# A nanobody on a HicA family toxin, swap by swap

Let's begin with the surface our nanobody covers: a patch of helices and loops, greasy in places and charged in others, that takes in the target's C-terminal tail. The target is a type II toxin-antitoxin system HicA family toxin from a Chloroflexota bacterium, possibly just one domain of it.

Here is the target: MTLRSRYQRTLERIFARPTASDIRWAEVISLMRALDVEISEGSGSRVRFRRDTISAIVHRRHPRPVLSQPAVRTVANFFNDIGVSP

And here is the starting nanobody: QVQLQESGGGLVQAGGSLRLSCAASGNILRFSAMGWYRQAPGKERELVAGIGPFGKTDYADSVKGRFTISRDNAKNTVYLQMNSLKPEDTAVYYCAVLRRKRGSGELEVDYWGQGTQVTVSS

Modelled complex:
Amino acid sequence: MTLRSRYQRTLERIFARPTASDIRWAEVISLMRALDVEISEGSGSRVRFRRDTISAIVHRRHPRPVLSQPAVRTVANFFNDIGVSP
Amino acid sequence: QVQLQESGGGLVQAGGSLRLSCAASGNILRFSAMGWYRQAPGKERELVAGIGPFGKTDYADSVKGRFTISRDNAKNTVYLQMNSLKPEDTAVYYCAVLRRKRGSGELEVDYWGQGTQVTVSS
């Protein structure tokens, strides 16, 4: 599977219904970078995703490897707000 | 705000080929899913082909093997190569930016182009 095919699959999984529970943080971070999304980590467990004036904050609790379902929905909504869709 | 302009339509004989182009301008969403729709007289607008931000394609059964969607992110342009054209392909063709509806996740059109006429004579 090519790198671009992995990004496409991850993007599809983020928008999947019912909401996926097995999406790994590493997959989301890699996808965000491929989409030129700014990633910053704040105090505590906060991870901010940003493009232009649009941002979203999700909580990442180390060493948990996967996103919570609410976090997946937050990421999907962020993608919608910046015009990214699978 | 995104503006879409289609070109490349026209009159062509059955069995012929056309290549449609869709140039995007304004606040460009270079990682958007894109699609081509068509509307024949008296019919509803239908999705013909879609392309994801990473190049995954999907086609209506009626055009598989004859039409090819592609994108050139450097030129901010999406193309539809239409081969082996049939009179049934006669329609106004619309370029579209696609998004997922909040809540349901259904695919919907975010922005429409103005349309370009394709006429296939027998």
């Amino acid at each position: 599977m090519t790198l671009r095919s992995r990004y496409q699959r991850t993007l599809e999984r983020i928008f999947a219904r019912p909401t996926a529970s097995d999406i790994r943080w590493a997959e989301v971070i890699s996808l965000m970078r491929a989409l030129d999304v700014e990633i910053s980590e704040g105090s505590g467990s906060r991870v901010r995703f940003r493009r232009d004036t649009i941002s979203a904050i999700v909580h990442r609790r180390h060493p948990r490897p996967v996103l919570s379902q609410p976090a997946v929905r937050t990421v999907a909504n962020f993608f919608n707000d910046i015009g990214v869709s699978p | 705000q995104v503006q879409l302009q289609e070109s490349g339509g026209g009159l062509v004989q059955a069995g012929g080929s056309l290549r449609l182009s869709c140039a995007a301008s304004g606040n460009i969403l270079r990682f958007s899913a894109m699609g081509w729709y068509r509307q024949a007289p008296g019919k509803e607008r239908e999705l013909v082909a879609g392309i994801g931000p990473f190049g995954k394609t999907d086609y209506a059964d009626s055009v598989k093997g004859r039409f090819t969607i592609s994108r050139d992110n450097a030129k901010n342009t999406v193309y539809l190569q239409m081969n082996s054209l049939k009179p049934e392909d006669t329609a106004v063709y619309y370029c579209a930016v696609l998004r997922r509806k909040r809540g349901s996740g259904e695919l919907e059109v975010d922005y429409w182009g103005q349309g370009t006429q394709v006429t296939v004579s027998s």

Numbering runs straight along each chain, with no antibody scheme. The structures and binding effects are all computed, so experiments might tell a different story. We compare each mutant with the parent sequence, meaning the best design so far.

## R to S at position 30

We start in the binder's CDR1, where R30 forms a salt bridge with the target's D36, and swap it for serine. The mutant is predicted to bind more weakly. S30 makes no lasting contact, probably because it has neither the reach nor the charge to pair with the aspartate.

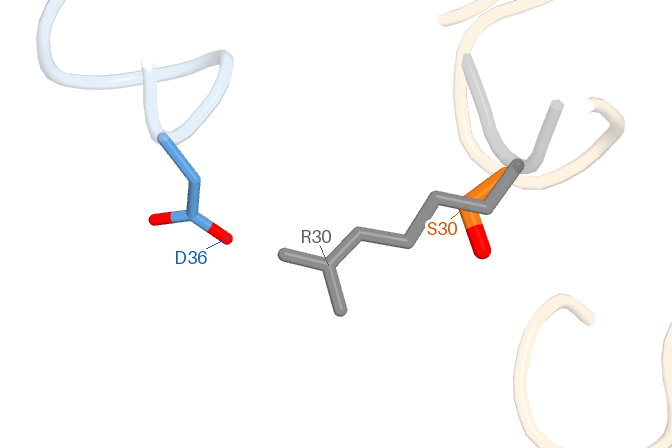
The R to S swap at position 30 beside the target's D36, with the old side chain gray, the new one orange and target residues blue. Here and below, any dashes link polar atoms that lie close in one sampled model; the text counts only contacts that most of the models share.

## R to Y at positions 99 and 102

Two CDR3 arginines become tyrosines. R99 hydrogen-bonds to the backbone of the target's N80, while R102 lies against its N77 and forms a salt bridge with its D81. Predicted binding is far weaker, and the mutant has no reliable placement on the target. Losing those charged, flexible side chains may be why, but we can't divide the blame.

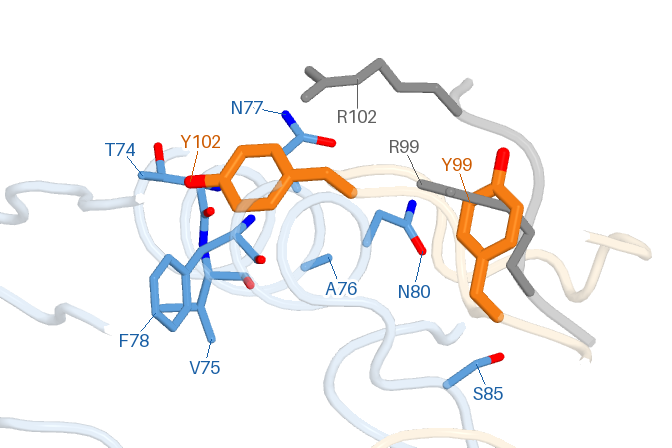
R to Y at positions 99 and 102, laid onto the parent's pose, near target residues including N77 and N80.

## F to L at position 54

In CDR2, F54 nestles among the target's R4, Y7, Q8, L31 and L35. With leucine there, predicted affinity is lower. The pose becomes uncertain, perhaps because leucine fills this pocket less fully than a flat ring does.

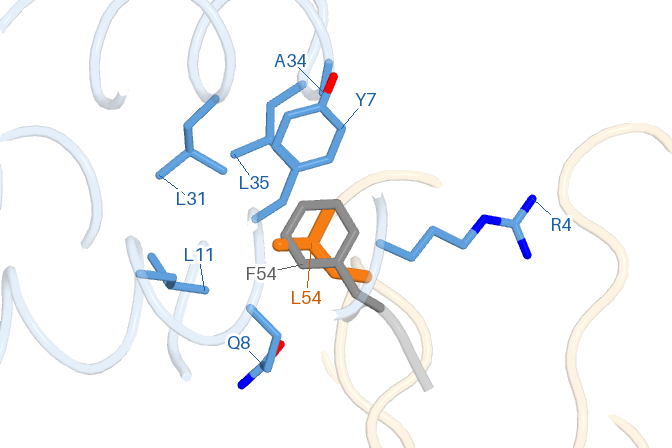
F to L at position 54, among target residues including Y7, L31 and L35.

## L to V at position 98

L98, in CDR3, only grazes the target's S85. Shortening it to valine is predicted to stabilize the complex, and this mutant becomes the parent sequence.

V98 also just grazes S85, so look at the rest of the binder. F31 now meets the target's D36, R102 meets its A76, and the backbone of R100 hydrogen-bonds to its S85. Meanwhile, S32 loses a hydrogen bond to the target's G83, and P53 leaves its L11 and P86. The benefit seems indirect, perhaps from how the loops settle.

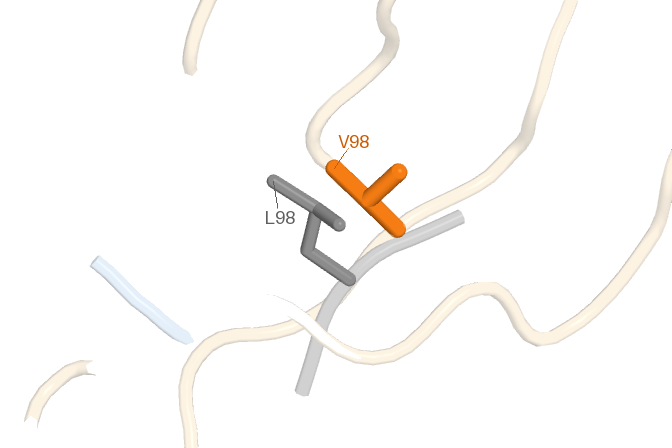
L to V at position 98, with no target residue close enough to draw.

## G to N at position 55

G55, in CDR2, has no consistent contact with the target. Make it asparagine, and predicted binding is weaker. N55 finds no partner either, although the neighboring F54 picks up the target's A34. The contacts don't explain this one.

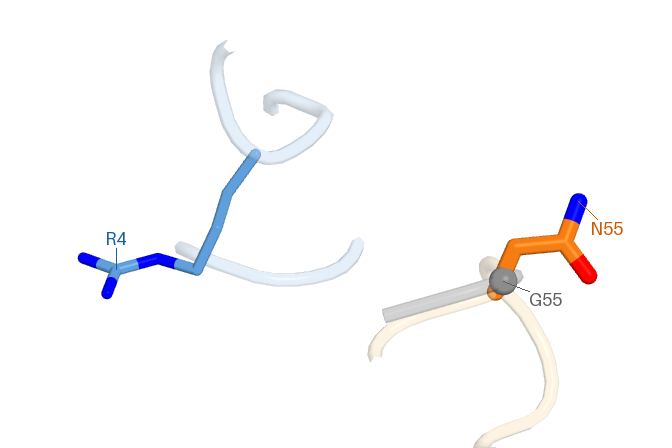
G to N at position 55, near the target's R4.

## K to I at position 56, R to K at position 99

The binder's K56 rests on the target's Q8 and forms a salt bridge with its E12, while R99 bonds to the backbone of its N80. Together, the swaps are predicted to destabilize the complex. I56 keeps Q8 but loses the salt bridge, and K99 loses the hydrogen bond, merely brushing the target's S85. Either loss could be responsible.

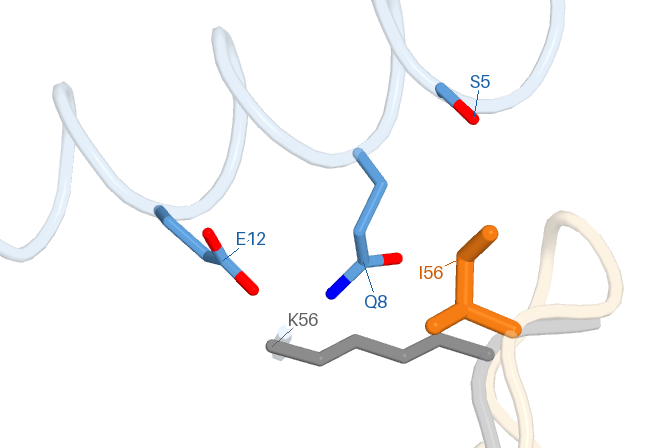
K to I at position 56, with the target's S5, Q8 and E12.

## F to Y at position 54

Now we add just a hydroxyl to F54, the ring lodged against the target's Y7, L31, L35 and their neighbors. This mutant is predicted to bind far more weakly. No convincing pose emerges; the pocket may lack room for the hydroxyl, or a partner to bond with it.

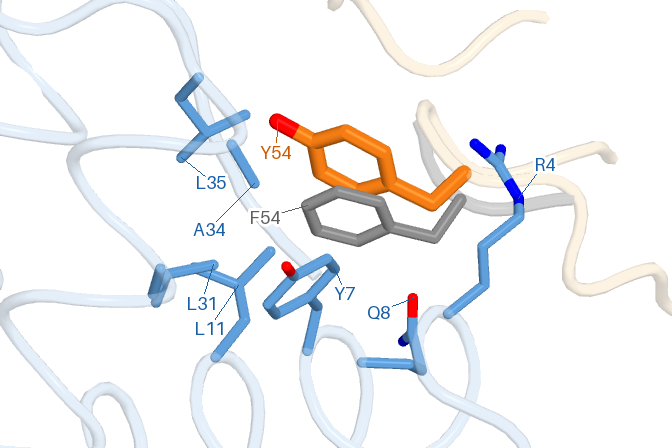
F to Y at position 54, laid onto the parent's pose, among target residues including Y7, L31 and L35.

## L to F at position 29

In the current parent, CDR1's L29 makes no regular contact with the target. With phenylalanine, predicted affinity is about the same. The ring doesn't engage the target either, which may be why it matters so little. We keep leucine.

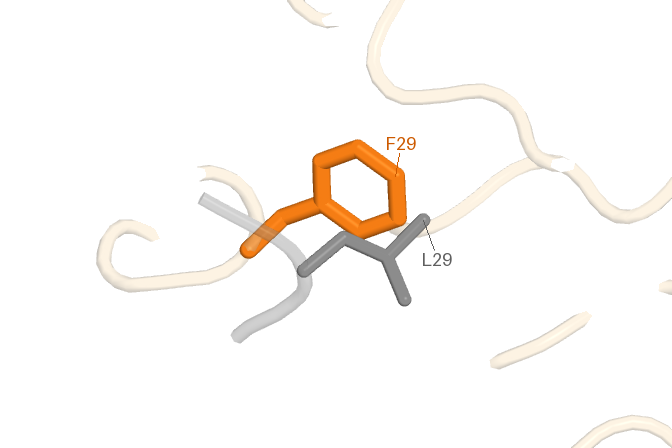
L to F at position 29, with no target residue close enough to draw.

## F to W at position 54, R to E at position 102

Here the binder's F54 sits in its usual pocket, and R102 lies on the target's A76, near the like-charged R17. One becomes tryptophan, the other glutamate. Predicted binding is much weaker, with no dependable pose. You might expect glutamate to welcome R17, but any such benefit fails to show. Tryptophan could be too bulky, or the charge reversal disruptive; this pair can't tell us which.

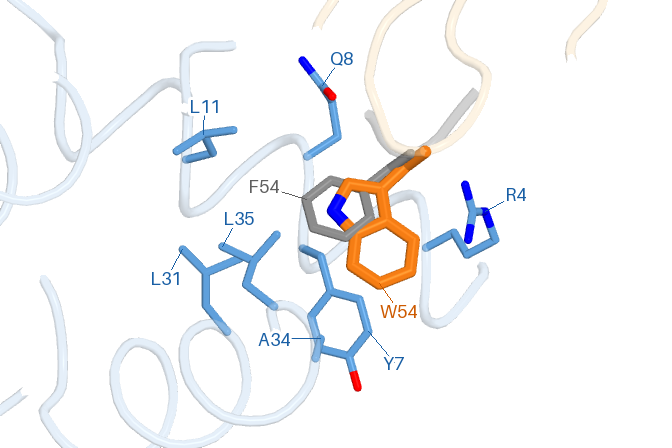
F to W at position 54, laid onto the parent's pose, among target residues including Y7, L31 and L35.

## F to L at position 54, G to N at position 103

Leucine again replaces the pocket-filling F54, while asparagine replaces CDR3's G103, which lightly touches the target's F15 and R17. The mutant is predicted to bind more weakly.

This time we can see L54 against the target's Y7, L11, L31 and L35, but without the ring's contacts to R4 and Q8. N103 only skims the target's R17, and the binder's R102 leaves A76. That fits the earlier leucine result, though N103 may contribute.

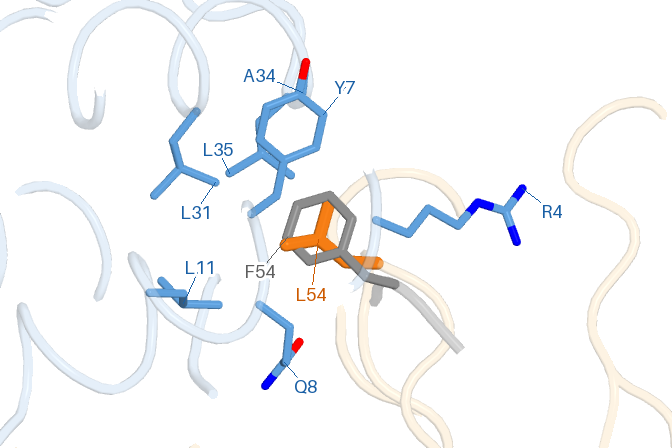
F to L at position 54, with target residues including R4, Y7, Q8 and L11.

## S to N at position 32

The binder's S32, in CDR1, is only just in touch with the target's G83. Swapping it for asparagine leaves predicted binding essentially unchanged. N32 does hydrogen-bond to the G83 backbone, but that may simply replace a bond to water. Serine stays.

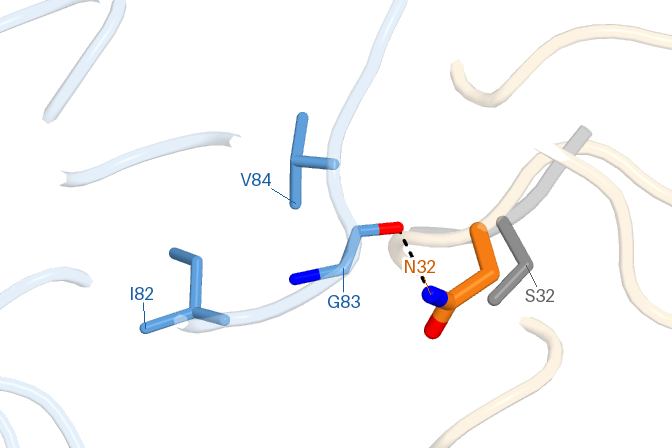
S to N at position 32, beside the target's I82, G83 and V84.

## L to I at position 29, G to S at position 55

Neither of these binder residues, L29 or G55, holds a contact with the target. With isoleucine and serine in their places, predicted affinity is higher, and both swaps join the parent sequence.

I29 still has no stable partner, S55 brushes the target's R4, and F54 gains its A34. But the A34 contact also appeared with N55, where predicted binding was weaker. The contacts offer no clear explanation, and neither swap can claim the credit alone.

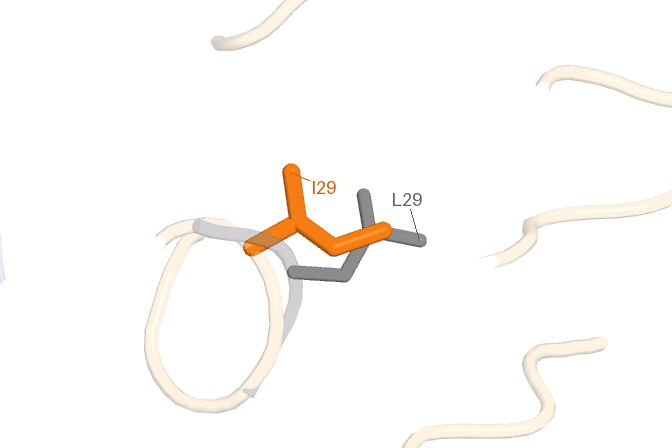
L to I at position 29, with no target residue close enough to draw.

## R to K at position 30, F to G at position 54

The binder's R30 pairs with the target's D36, and F54's contacts now include the target's L11 and A34. These swaps are predicted to destabilize the complex severely, and no trustworthy pose remains. Lysine keeps the charge whereas glycine empties the pocket, so I suspect the missing ring, though neither swap is tested alone.

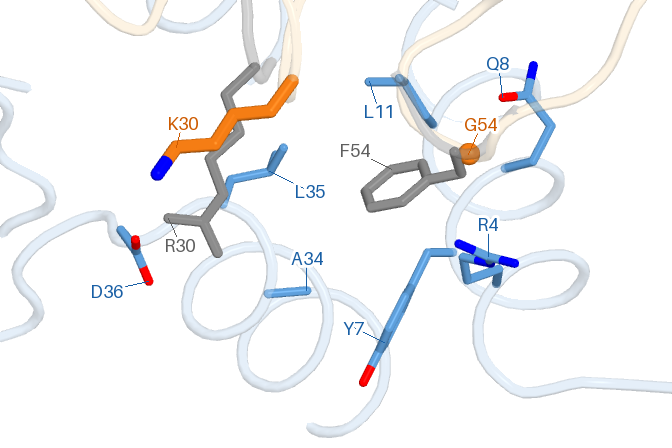
R to K at position 30 and F to G at position 54, laid onto the parent's pose, near target residues including Y7, L35 and D36.

## V to S at position 98

The binder's V98 makes only glancing contact with the target's S85. Put serine there, and predicted binding is far weaker.

S98 makes the same glancing contact. Elsewhere, the binder's R100 loses its backbone bond to S85, and R102 moves off the target's F15 and R17. New contacts from S32, P53 and G103 to the target's G83, L11 and R17, respectively, don't compensate. Position 98 may need a compact, nonpolar side chain to support CDR3.

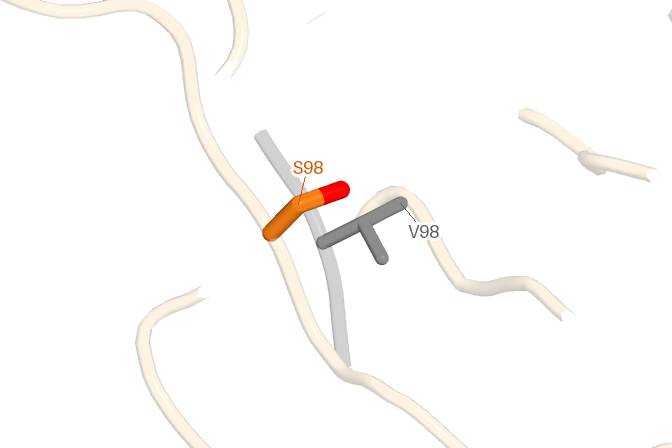
V to S at position 98, with no target residue close enough to draw.

## F to L at position 31

In CDR1, F31 spreads across the target's L35, D36 and R51. The leucine mutant is predicted to bind much more weakly. Of those partners it keeps only L35, and the binder's R102 also shifts away from the target's R17. Presumably it takes a broad ring to span this patch.

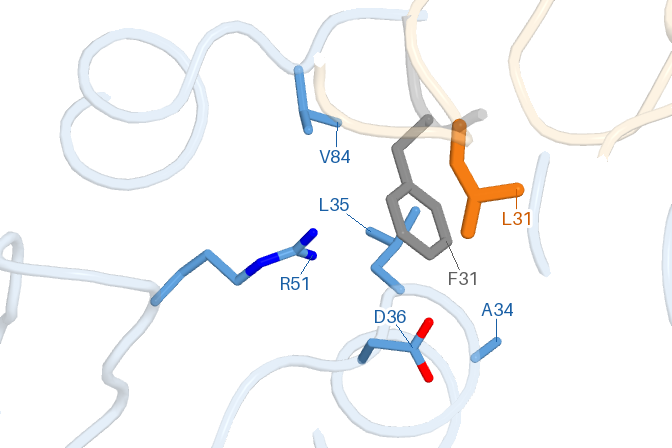
F to L at position 31, near target residues including L35, D36 and R51.

## A to L at position 33

CDR1's small A33 scarcely reaches the target's S85. With leucine, the nanobody is predicted to bind more tightly, and we keep the swap. L33 lies against the target's terminal P86, and the binder's R102 gains a hydrogen bond to the backbone of its I14. The longer, greasy side chain probably fills space beside the proline ring.

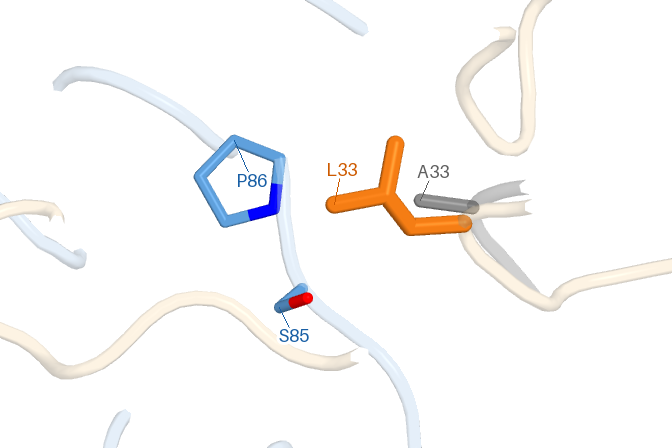
A to L at position 33, beside the target's S85 and P86.

## What this target wants from a binder

That mutant is our best design overall. It carries I29, L33, S55 and V98, its modelled interface is confident, and its predicted binding is far stronger than at the start.

Here is its sequence: QVQLQESGGGLVQAGGSLRLSCAASGNIIRFSLMGWYRQAPGKERELVAGIGPFSKTDYADSVKGRFTISRDNAKNTVYLQMNSLKPEDTAVYYCAVVRRKRGSGELEVDYWGQGTQVTVSS

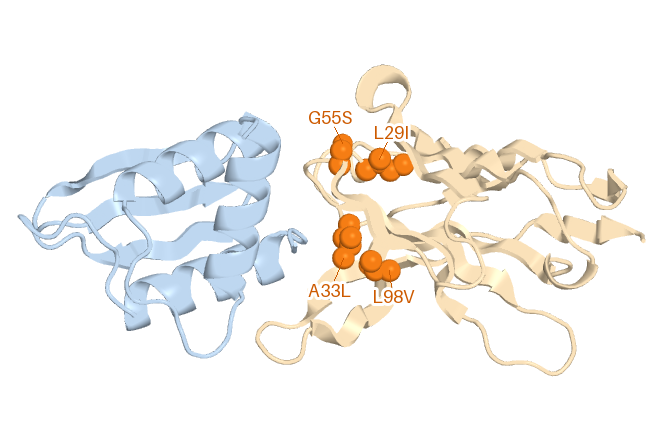
The final complex, with the target pale blue, the binder pale orange and the side chains that differ from the start as orange spheres.

The predictions favor phenylalanine at binder position 54, in the pocket by the target's Y7, L31 and L35, and at position 31, across its L35, D36 and R51. They also favor leucine at 33, against the target's P86, and valine at 98, apparently for loop support.

Around these, they favor keeping R30 for the target's D36. K56 pairs with the target's E12, R99 bonds to its N80, R100 holds its tail, and R102 and G103 bond along its I14 to T19 stretch, although none of these is tested alone. I29 and S55 are supported only as a pair.

Finally, the predictions argue against shrinking either phenylalanine, adding a hydroxyl at 54, putting asparagine at 55 or serine at 98, and giving up the salt bridge at 30. And as N32 shows, an extra hydrogen bond need not mean tighter predicted binding.